# Mutating a minibinder against a Pseudomonas acetyltransferase

The target is a GNAT family N-acetyltransferase from Pseudomonas. Its site combines a strand available for backbone pairing, neighboring helices and several loops.

Target sequence: MAEGIRALLAAQDFGTLQLTAASVNGPSHRLARALGFEVLRVVEGVRDTPWHGVHDTWIFERKAQATASARCEVREARADDAPAISRVIIAALRHTNSQDYSAAVIARVEASFSPQAVAGLLARRQVLVAQVGAEVVGTASLEGEVVRTVFVAPRRHGLGIGRALMQRVEALALAAGVQTLRVPSSLTAQGFYAHLGYAVLCEVVEGEERTVVMARVLTN

Starting 86-residue binder: GDDAFGSDEASDEERIRAAAELLRAIVRELAKDATDEDAADFDEQLDEAIASLVENGRAEVTVPFFGDDQLDLLTITVEPRNLSSR

The predicted pose of the binder on its target:
């Protein structure tokens, strides 16, 4: 039991988990302690039911760890990374597509991120990769004051890799004198950027695509 | 050219999945010694909680928890981080 649950608590971005139990519920207090929970609050006194209204209630809380990226190294991309970057982008795009997207749409998007197309992006942008060991598992890039092409391999989601990439992109932008960093986000990605402190500026609709342009003022 | 903007590290769906997997693991462990009738009740409550997680961004399950000759209730709540649709 505990090994599997501890692994999930350490690796997953589950958000906030709470355990609520009466003060006399010794087994639940021991479970909370064993799983690394901290006491958030003790609520004294009666609730509106007899079985809760006689005892104090303890609320234990554990938040997901901010990052598990200690094994992840972020570096500038090299020309020979283009095939690996292409594979990451295509895998991530296929992972987020529903069965409602046509094969033609998928093929068109994949052509935009072929290894040759990625090689072109490497020549025009400051491109970063995240790697675990020798494996490239993520990418992000900066073009002027705009973040572009942010993807993490689907099997590596929830490990803080995207945050690590964005922290490094922001450092590059700040060093280049960028005051406000912009990211054209998909609807799906909006929550990720909002958590990093980006705010919505506007929406842009082109045909069937909807982009949420988000921005953050960079501080020293 | 124009780039299709890429995904973030964790989508709302991935965060909900992670929270649901964790909730299932905890409830399954707590219910491992339950009778067939109690296990069915826990499964039903878990299904309802996961539906609430998807719909409202929060799940709550209350289970009995035994130990040291004491019976009481343990309420488990999970709320995924920063859901955009919440």
């Amino acid at each position: 039991m505990a090994e599997g649950i501890r692994a999930l608590l350490a690796a997953q971005d589950f958000g906030t988990l709470q355990l609520t139990a009466a003060s006399v519920n010794g087994p639940s207090h021991r479970l909370a302690r064993a799983l690394g929970f901290e006491v958030l609050r003790v609520v004294e006194g009666v609730r509106d039911t007899p079985w809760h209204g006689v005892h104090d209630t303890w609320i234990f809380e554990r938040k997901a760890q901010a990052t598990a990226s200690a094994r992840c190294e972020v570096r500038e991309a090299r020309a020979d990374d283009a095939p690996a970057i292409s594979r990451v982008i295509i895998a991530a795009l296929r992972h987020t597509n529903s069965q409602d997207y046509s094969a033609a749409v998928i093929a068109r998007v994949e052509a935009s991120f072929s290894p040759q197309a990625v090689a072109g992006l490497l020549a025009r942008r400051q491109v970063l990769v995240a790697q675990v060991g020798a494996e490239v598992v993520g990418t992000a890039s900066l073009e002027g004051e705009v973040v572009r092409t942010v993807f993490v391999a689907p099997r590596r989601h929830g490990l803080g890799i995207g945050r690590a990439l964005m922290q490094r992109v922001e450092a590059l932008a700040l060093a280049a004198g960028v005051q406000t960093l912009r990211v054209p986000s998909s609807l799906t990605a909006q929550g990720f950027y909002a958590h990093l402190g980006y705010a919505v500026l506007c929406e842009v609709v082109e045909g069937e695509e909807r982009t949420v342009v988000m921005a953050r003022v960079l501080t020293n | 050219g124009d780039d299709a903007f890429g995904s973030d590290e964790a989508s709302d769906e991935e965060r909900i999945r992670a929270a649901a997997e964790l909730l299932r693991a905890i409830v399954r462990e707590l219910a491992k010694d339950a009778t067939d009738e109690d296990a069915a009740d826990f499964d039903e409550q878990l299904d309802e909680a996961i539906a609430s997680l998807v719909e409202n961004g929060r799940a709550e399950v209350t289970v009995p928890f035994f130990g040291d000759d004491q019976l009481d209730l343990l309420t488990i709540t999970v709320e995924p981080r920063n859901l955009s649709s919440r």

Initially, the binder's second strand pairs with target residues Thr16 to Thr20, while its first helix lies against target Ile5, Leu8 and Phe14. All structures and outcomes here are computed, and none comes from measurement.

## S7D+L71P

Problem: What happens when binder loop residue Ser7 becomes aspartate and strand residue Leu71 becomes proline?

Solution: The pair is predicted to stabilize the complex and becomes the running best. Pro71 rests against target Trp51, whereas leucine had no steady partner. Position 7 loses its backbone hydrogen bond to target Val150. Proline's ring suits aromatic surfaces, which may explain the gain, but neither mutation is tested alone.

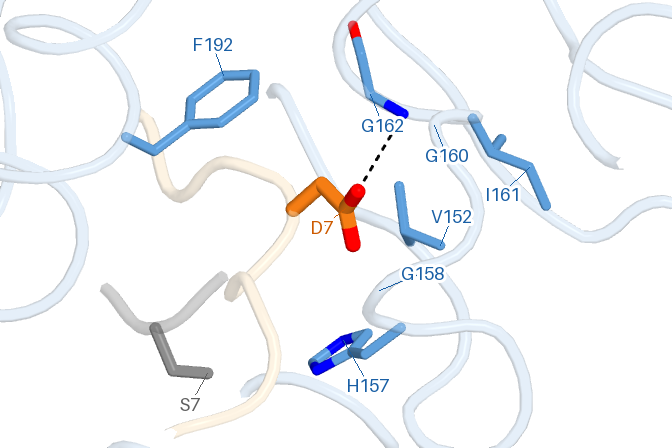
S7D near target His157 and Gly158, with the old side chain gray, the new one orange and target residues blue. These views use one predicted model apiece and draw its polar contacts as dashes; the text follows the consensus of the predictions, so the two can differ.

## F65L+V78N

Problem: How do leucine for Phe65 and asparagine for Val78, both in binder strands, fare?

Solution: Strong destabilization is predicted. Leu65 leaves target Pro27 and Ser28 for Asn25, polar Asn78 only grazes target Leu17, and the binder shifts. Both changes plausibly sacrifice hydrophobic packing.

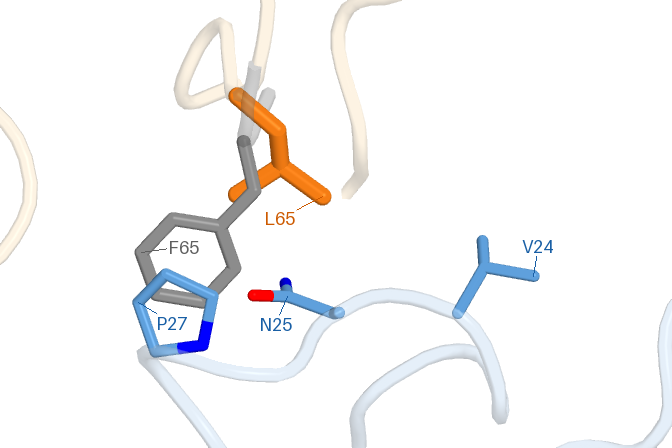
F65L beside target Val24, Asn25 and Pro27.

## D2N+I76L

Problem: What if binder loop Asp2 becomes asparagine and strand Ile76 becomes leucine?

Solution: This mutant is predicted to destabilize the complex. Neutral Asn2 loses the salt bridge to target Arg125, and Leu76 loosens against target Leu19 as the binder moves. Either lost charge or altered branching could be responsible.

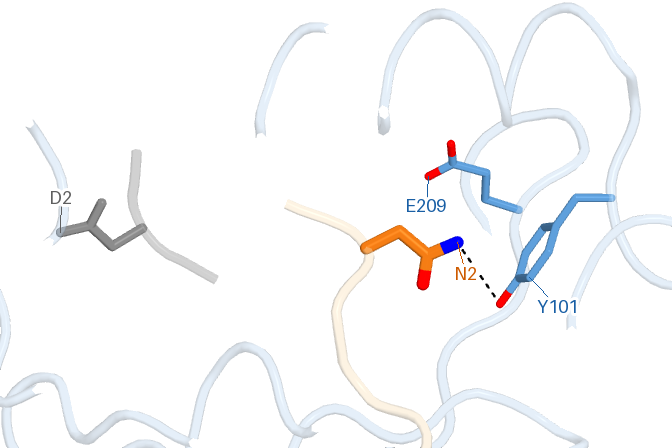
D2N with target Tyr101 and Glu209.

## D3N+L22R

Problem: What follows from asparagine at binder loop Asp3 and arginine at helix Leu22?

Solution: The prediction is a less stable complex. Leu22 nestled among target Leu8, Leu9, Phe14 and Leu17; arginine instead forms a salt bridge with target Asp13. Asn3 adds a hydrogen bond to target Thr211, but these polar gains apparently cannot replace the hydrophobic cluster.

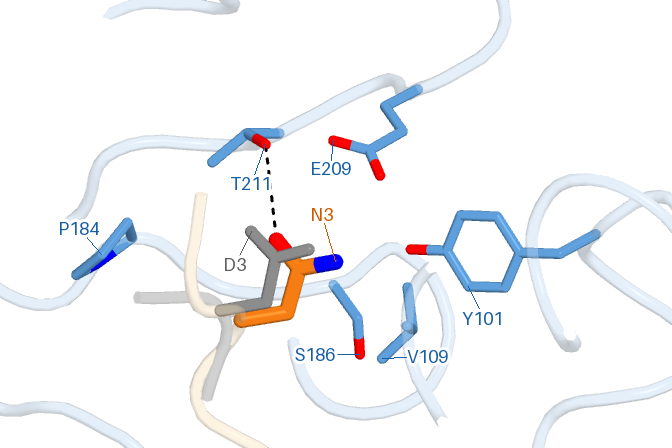
D3N near target Ser186, Glu209 and Thr211.

## F5T+E79Q

Problem: Binder loop Phe5 becomes threonine and strand Glu79 becomes glutamine. What changes?

Solution: Predicted stability stays about level, and the running best stands. Thr5 keeps contact with target Phe151 and adds a backbone hydrogen bond to target Val150. Gln79 preserves backbone pairing with target Thr16, which requires no side-chain charge.

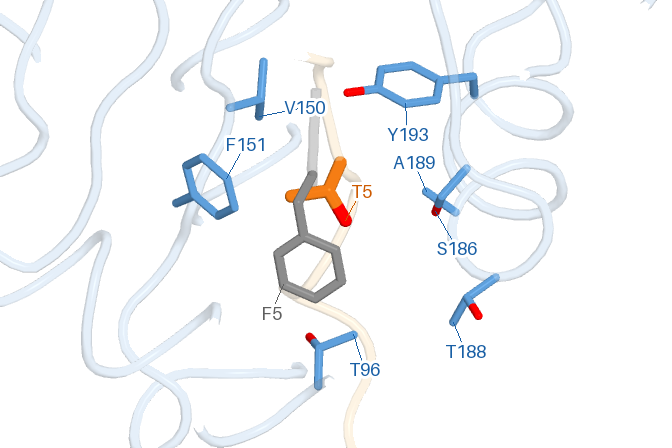
F5T beside target Val150, Phe151 and Ala189.

## D3M+D7N

Problem: What if the binder's loop aspartates 3 and 7 become methionine and asparagine?

Solution: The complex is predicted to be about as stable, so neither is kept. Met3 gains packing against target Tyr101, Ser186 and Thr211, and Asn7 hydrogen-bonds to target His157 and Thr188. Why these additions bring no benefit is unclear.

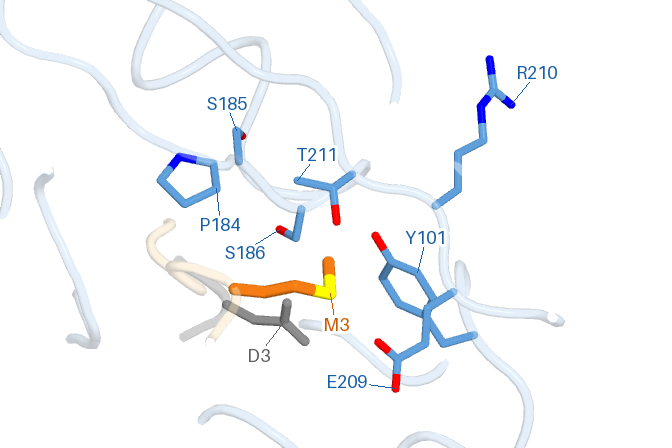
D3M among target Tyr101, Ser186 and Thr211.

## A19L+L22V

Problem: In the binder's first helix, Ala19 grows to leucine while Leu22 shrinks to valine. What is the net effect?

Solution: Together they are predicted to destabilize the complex. Val22 no longer reaches target Leu17, which Leu19 now touches along with target Phe14. The binder shifts, suggesting that the placement of hydrophobic bulk matters.

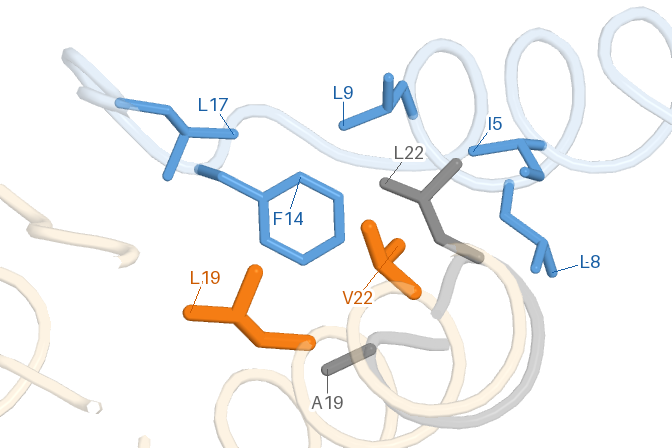
A19L+L22V facing target Leu8, Leu9, Phe14 and Leu17.

## L30V+F65L

Problem: How does the binder respond to valine at helix Leu30 and leucine at strand Phe65?

Solution: A large loss of stability is predicted. Val30, like leucine, only brushes target Leu31. Leu65 again trades target Pro27 and Ser28 for Asn25 in a shifted pose, casting suspicion on the missing ring.

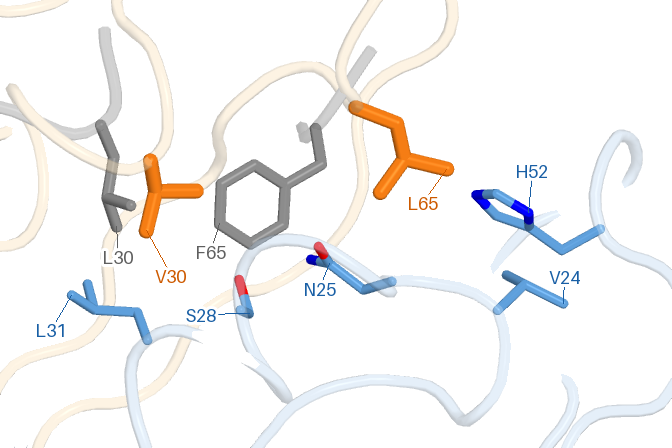
L30V+F65L near target Asn25, Ser28 and Leu31.

## E21R+F65Q

Problem: What results when binder helix Glu21 becomes arginine and Phe65 becomes glutamine?

Solution: These mutations are predicted to destabilize the complex severely. Arg21 loosens against target Leu8, and Gln65 hydrogen-bonds to target Asn25 as the binder shifts. That bond seems a poor substitute for aromatic packing, though the charge reversal may contribute.

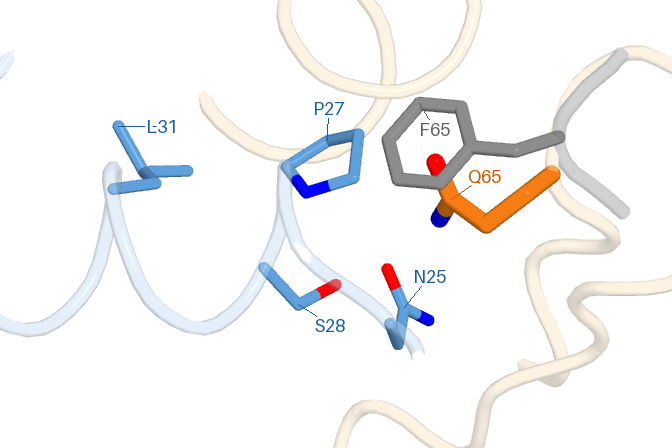
F65Q with target Asn25, Pro27 and Ser28.

## E79V+P80L

Problem: Where the binder's second strand ends, what do valine for Glu79 and leucine for Pro80 do?

Solution: The modelled complex is greatly destabilized. Position 79 loses its backbone hydrogen bond to target Thr16, and Leu80 merely skims target Phe14. Removing proline's rigidity may unsettle the strand's end.

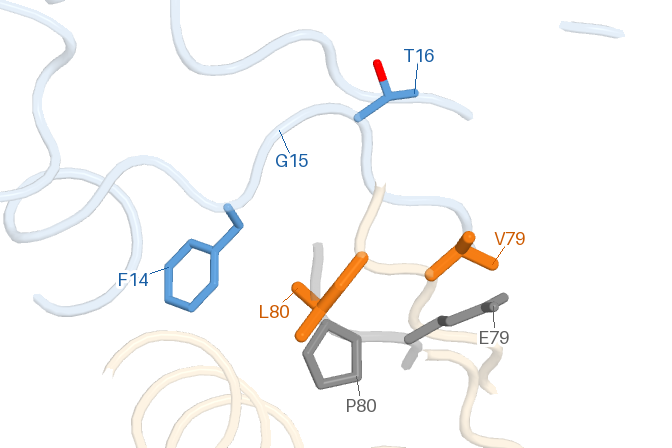
E79V+P80L alongside target Phe14, Gly15 and Thr16.

## G6F+L22R

Problem: What if binder loop Gly6 becomes phenylalanine and helix Leu22 becomes arginine?

Solution: Predicted stability falls sharply. Phe6 finds only glancing contacts, while Arg22 again abandons the target leucines for target Asp13. A charged side chain probably suits that greasy patch poorly, and losing glycine's flexibility may add to the cost.

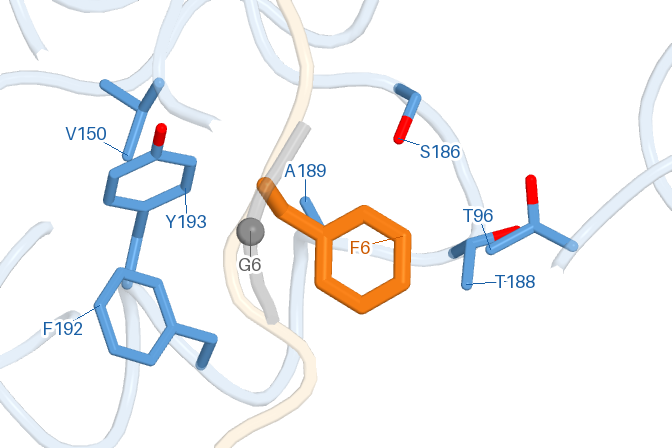
G6F near target Val150, Ser186, Thr188 and Ala189.

## G6D+A18S

Problem: How do aspartate at binder loop Gly6 and serine at helix Ala18 fare?

Solution: They are predicted to stabilize the complex, and both join the running best. Asp6 has no steady partner, and Ser18 touches target Gln12 less than alanine did, so local contacts do not explain the gain. Elsewhere, binder Leu22 exchanges target Leu8 for Gln12, binder Ala25 meets target Leu8, and binder Arg15 loses its salt bridge to target Asp13.

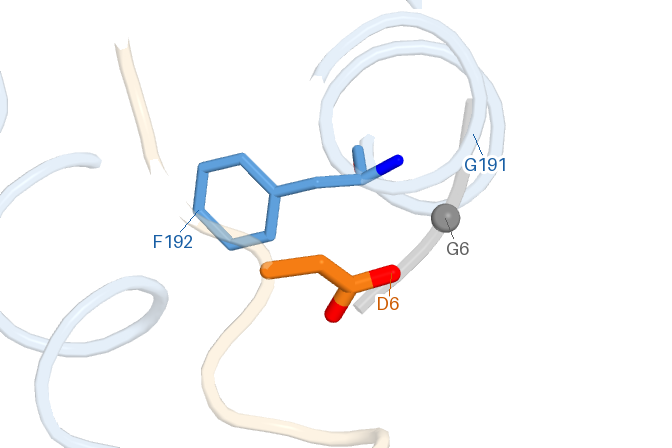
G6D with target Gly191 and Phe192.

## L30F+V78A

Problem: Binder helix Leu30 grows to phenylalanine and strand Val78 shrinks to alanine. What follows?

Solution: The mutant is predicted to destabilize the complex heavily. In the running best, Leu30 sits against target Met1 and Ile5, and Val78 against target Leu17. The mutant cannot be placed reliably, so crowding at one position and a cavity at the other remain guesses.

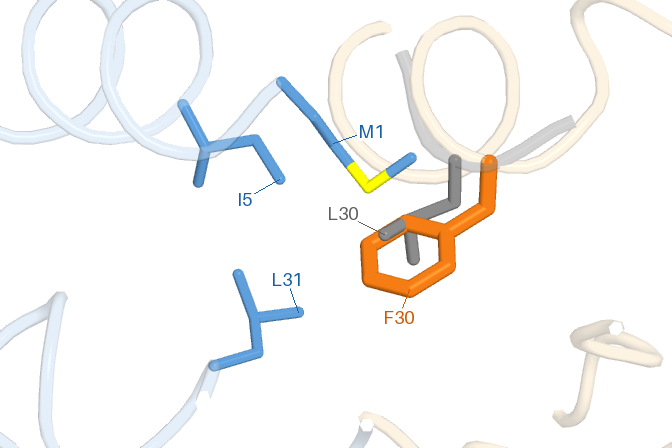
L30F overlaid on the earlier design's pose, near target Met1, Ile5 and Leu31.

## D2G+A25L

Problem: What comes of glycine at binder loop Asp2 and leucine at helix Ala25?

Solution: Marked destabilization is expected. The salt bridge to target Arg125 disappears, and position 25 moves from target Leu8 to Ile5. The bulkier leucine may displace the helix, since binder Glu29 also loses target Gly4 and Ile5.

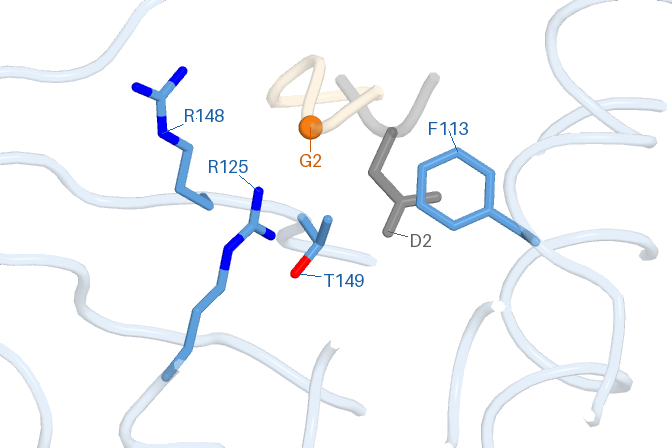
D2G near target Phe113, Arg125 and Thr149.

## Q70V+E79T

Problem: In the binder's second strand, what if Gln70 becomes valine and Glu79 threonine?

Solution: Little change in stability is predicted, and the running best stays. Position 70 still only brushes target His52. Thr79 retains the backbone bond to target Thr16, again suggesting that pairing matters more here than charge.

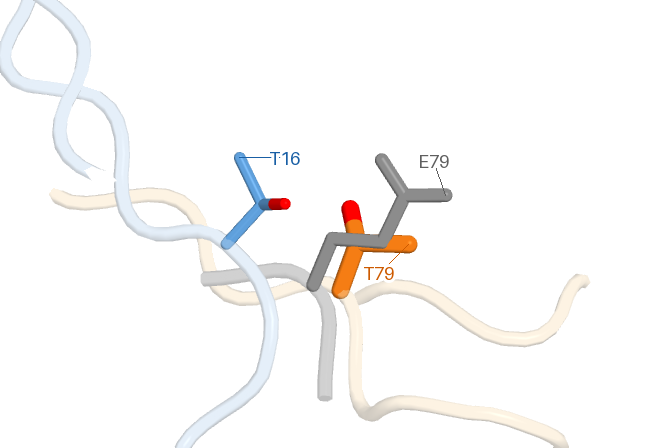
E79T opposite target Thr16.

## F5D+R81P

Problem: What happens when binder loop residues Phe5 and Arg81 become aspartate and proline?

Solution: The pair is predicted to destabilize the complex greatly. Asp5 loses target Phe151, while Pro81 gives up a salt bridge to target Asp13 and a hydrogen bond to target Ala64's backbone. The binder docks differently, with Pro81 against target His95 and His157. Either lost anchor could account for this.

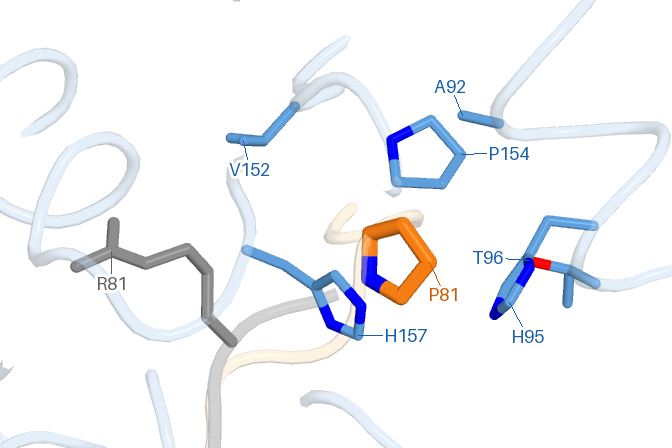
R81P with target His95, Thr96 and His157.

## D7F+E14I

Problem: How do phenylalanine for binder loop Asp7 and isoleucine for helix Glu14 fare?

Solution: A far less stable complex is predicted. In the running best, Asp7 hydrogen-bonds to the backbone of target Ile161 and Gly162. A phenyl ring cannot do this, and Phe7 only grazes target Val150. Position 14 has no steady contact either way, making D7F the likelier cause.

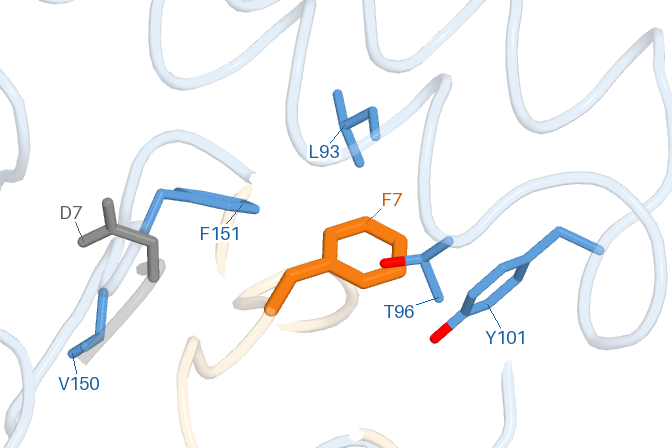
D7F near target Leu93, Val150 and Phe151.

## S7D+L71P+G6D+A18S

The best design overall carries these four mutations: GDDAFDDDEASDEERIRSAAELLRAIVRELAKDATDEDAADFDEQLDEAIASLVENGRAEVTVPFFGDDQPDLLTITVEPRNLSSR

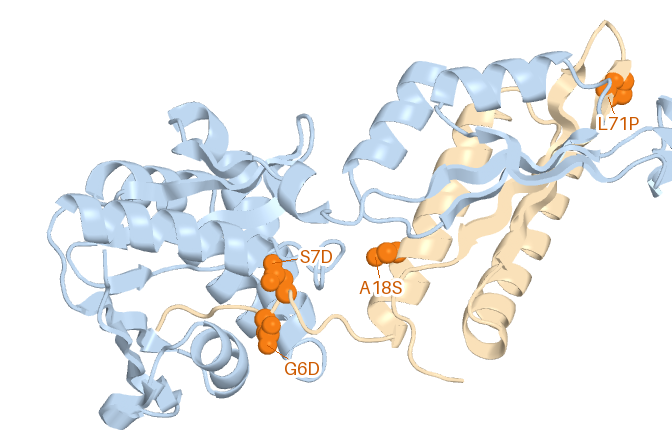
The final complex, with the target pale blue, the binder pale orange and the mutated side chains as orange spheres.

## What this target wants

Because mutations came in pairs, preferences at single positions are inferences. The predictions favor a binder strand whose positions 75, 77 and 79 pair with the backbone of target Thr20, Gln18 and Thr16. Glutamate, glutamine and threonine all appear acceptable at 79. Hydrophobic binder Leu74, Ile76 and Val78 cover target Leu19 and Leu17, and binder Pro71 meets target Trp51.

They also favor an aromatic binder Phe65 against target Pro27, and a helix with leucines at 22 and 30 and a small residue at 25. In the binder's loops, Asp2 and Arg81 complement target Arg125 and Asp13, while Asp7 accepts hydrogen bonds from the target backbone.

The predictions disfavor charge at binder position 22, losing the ring at 65, small or polar residues at 78, disrupted strand pairing and removal of the loop anchors, even when new contacts appear in exchange.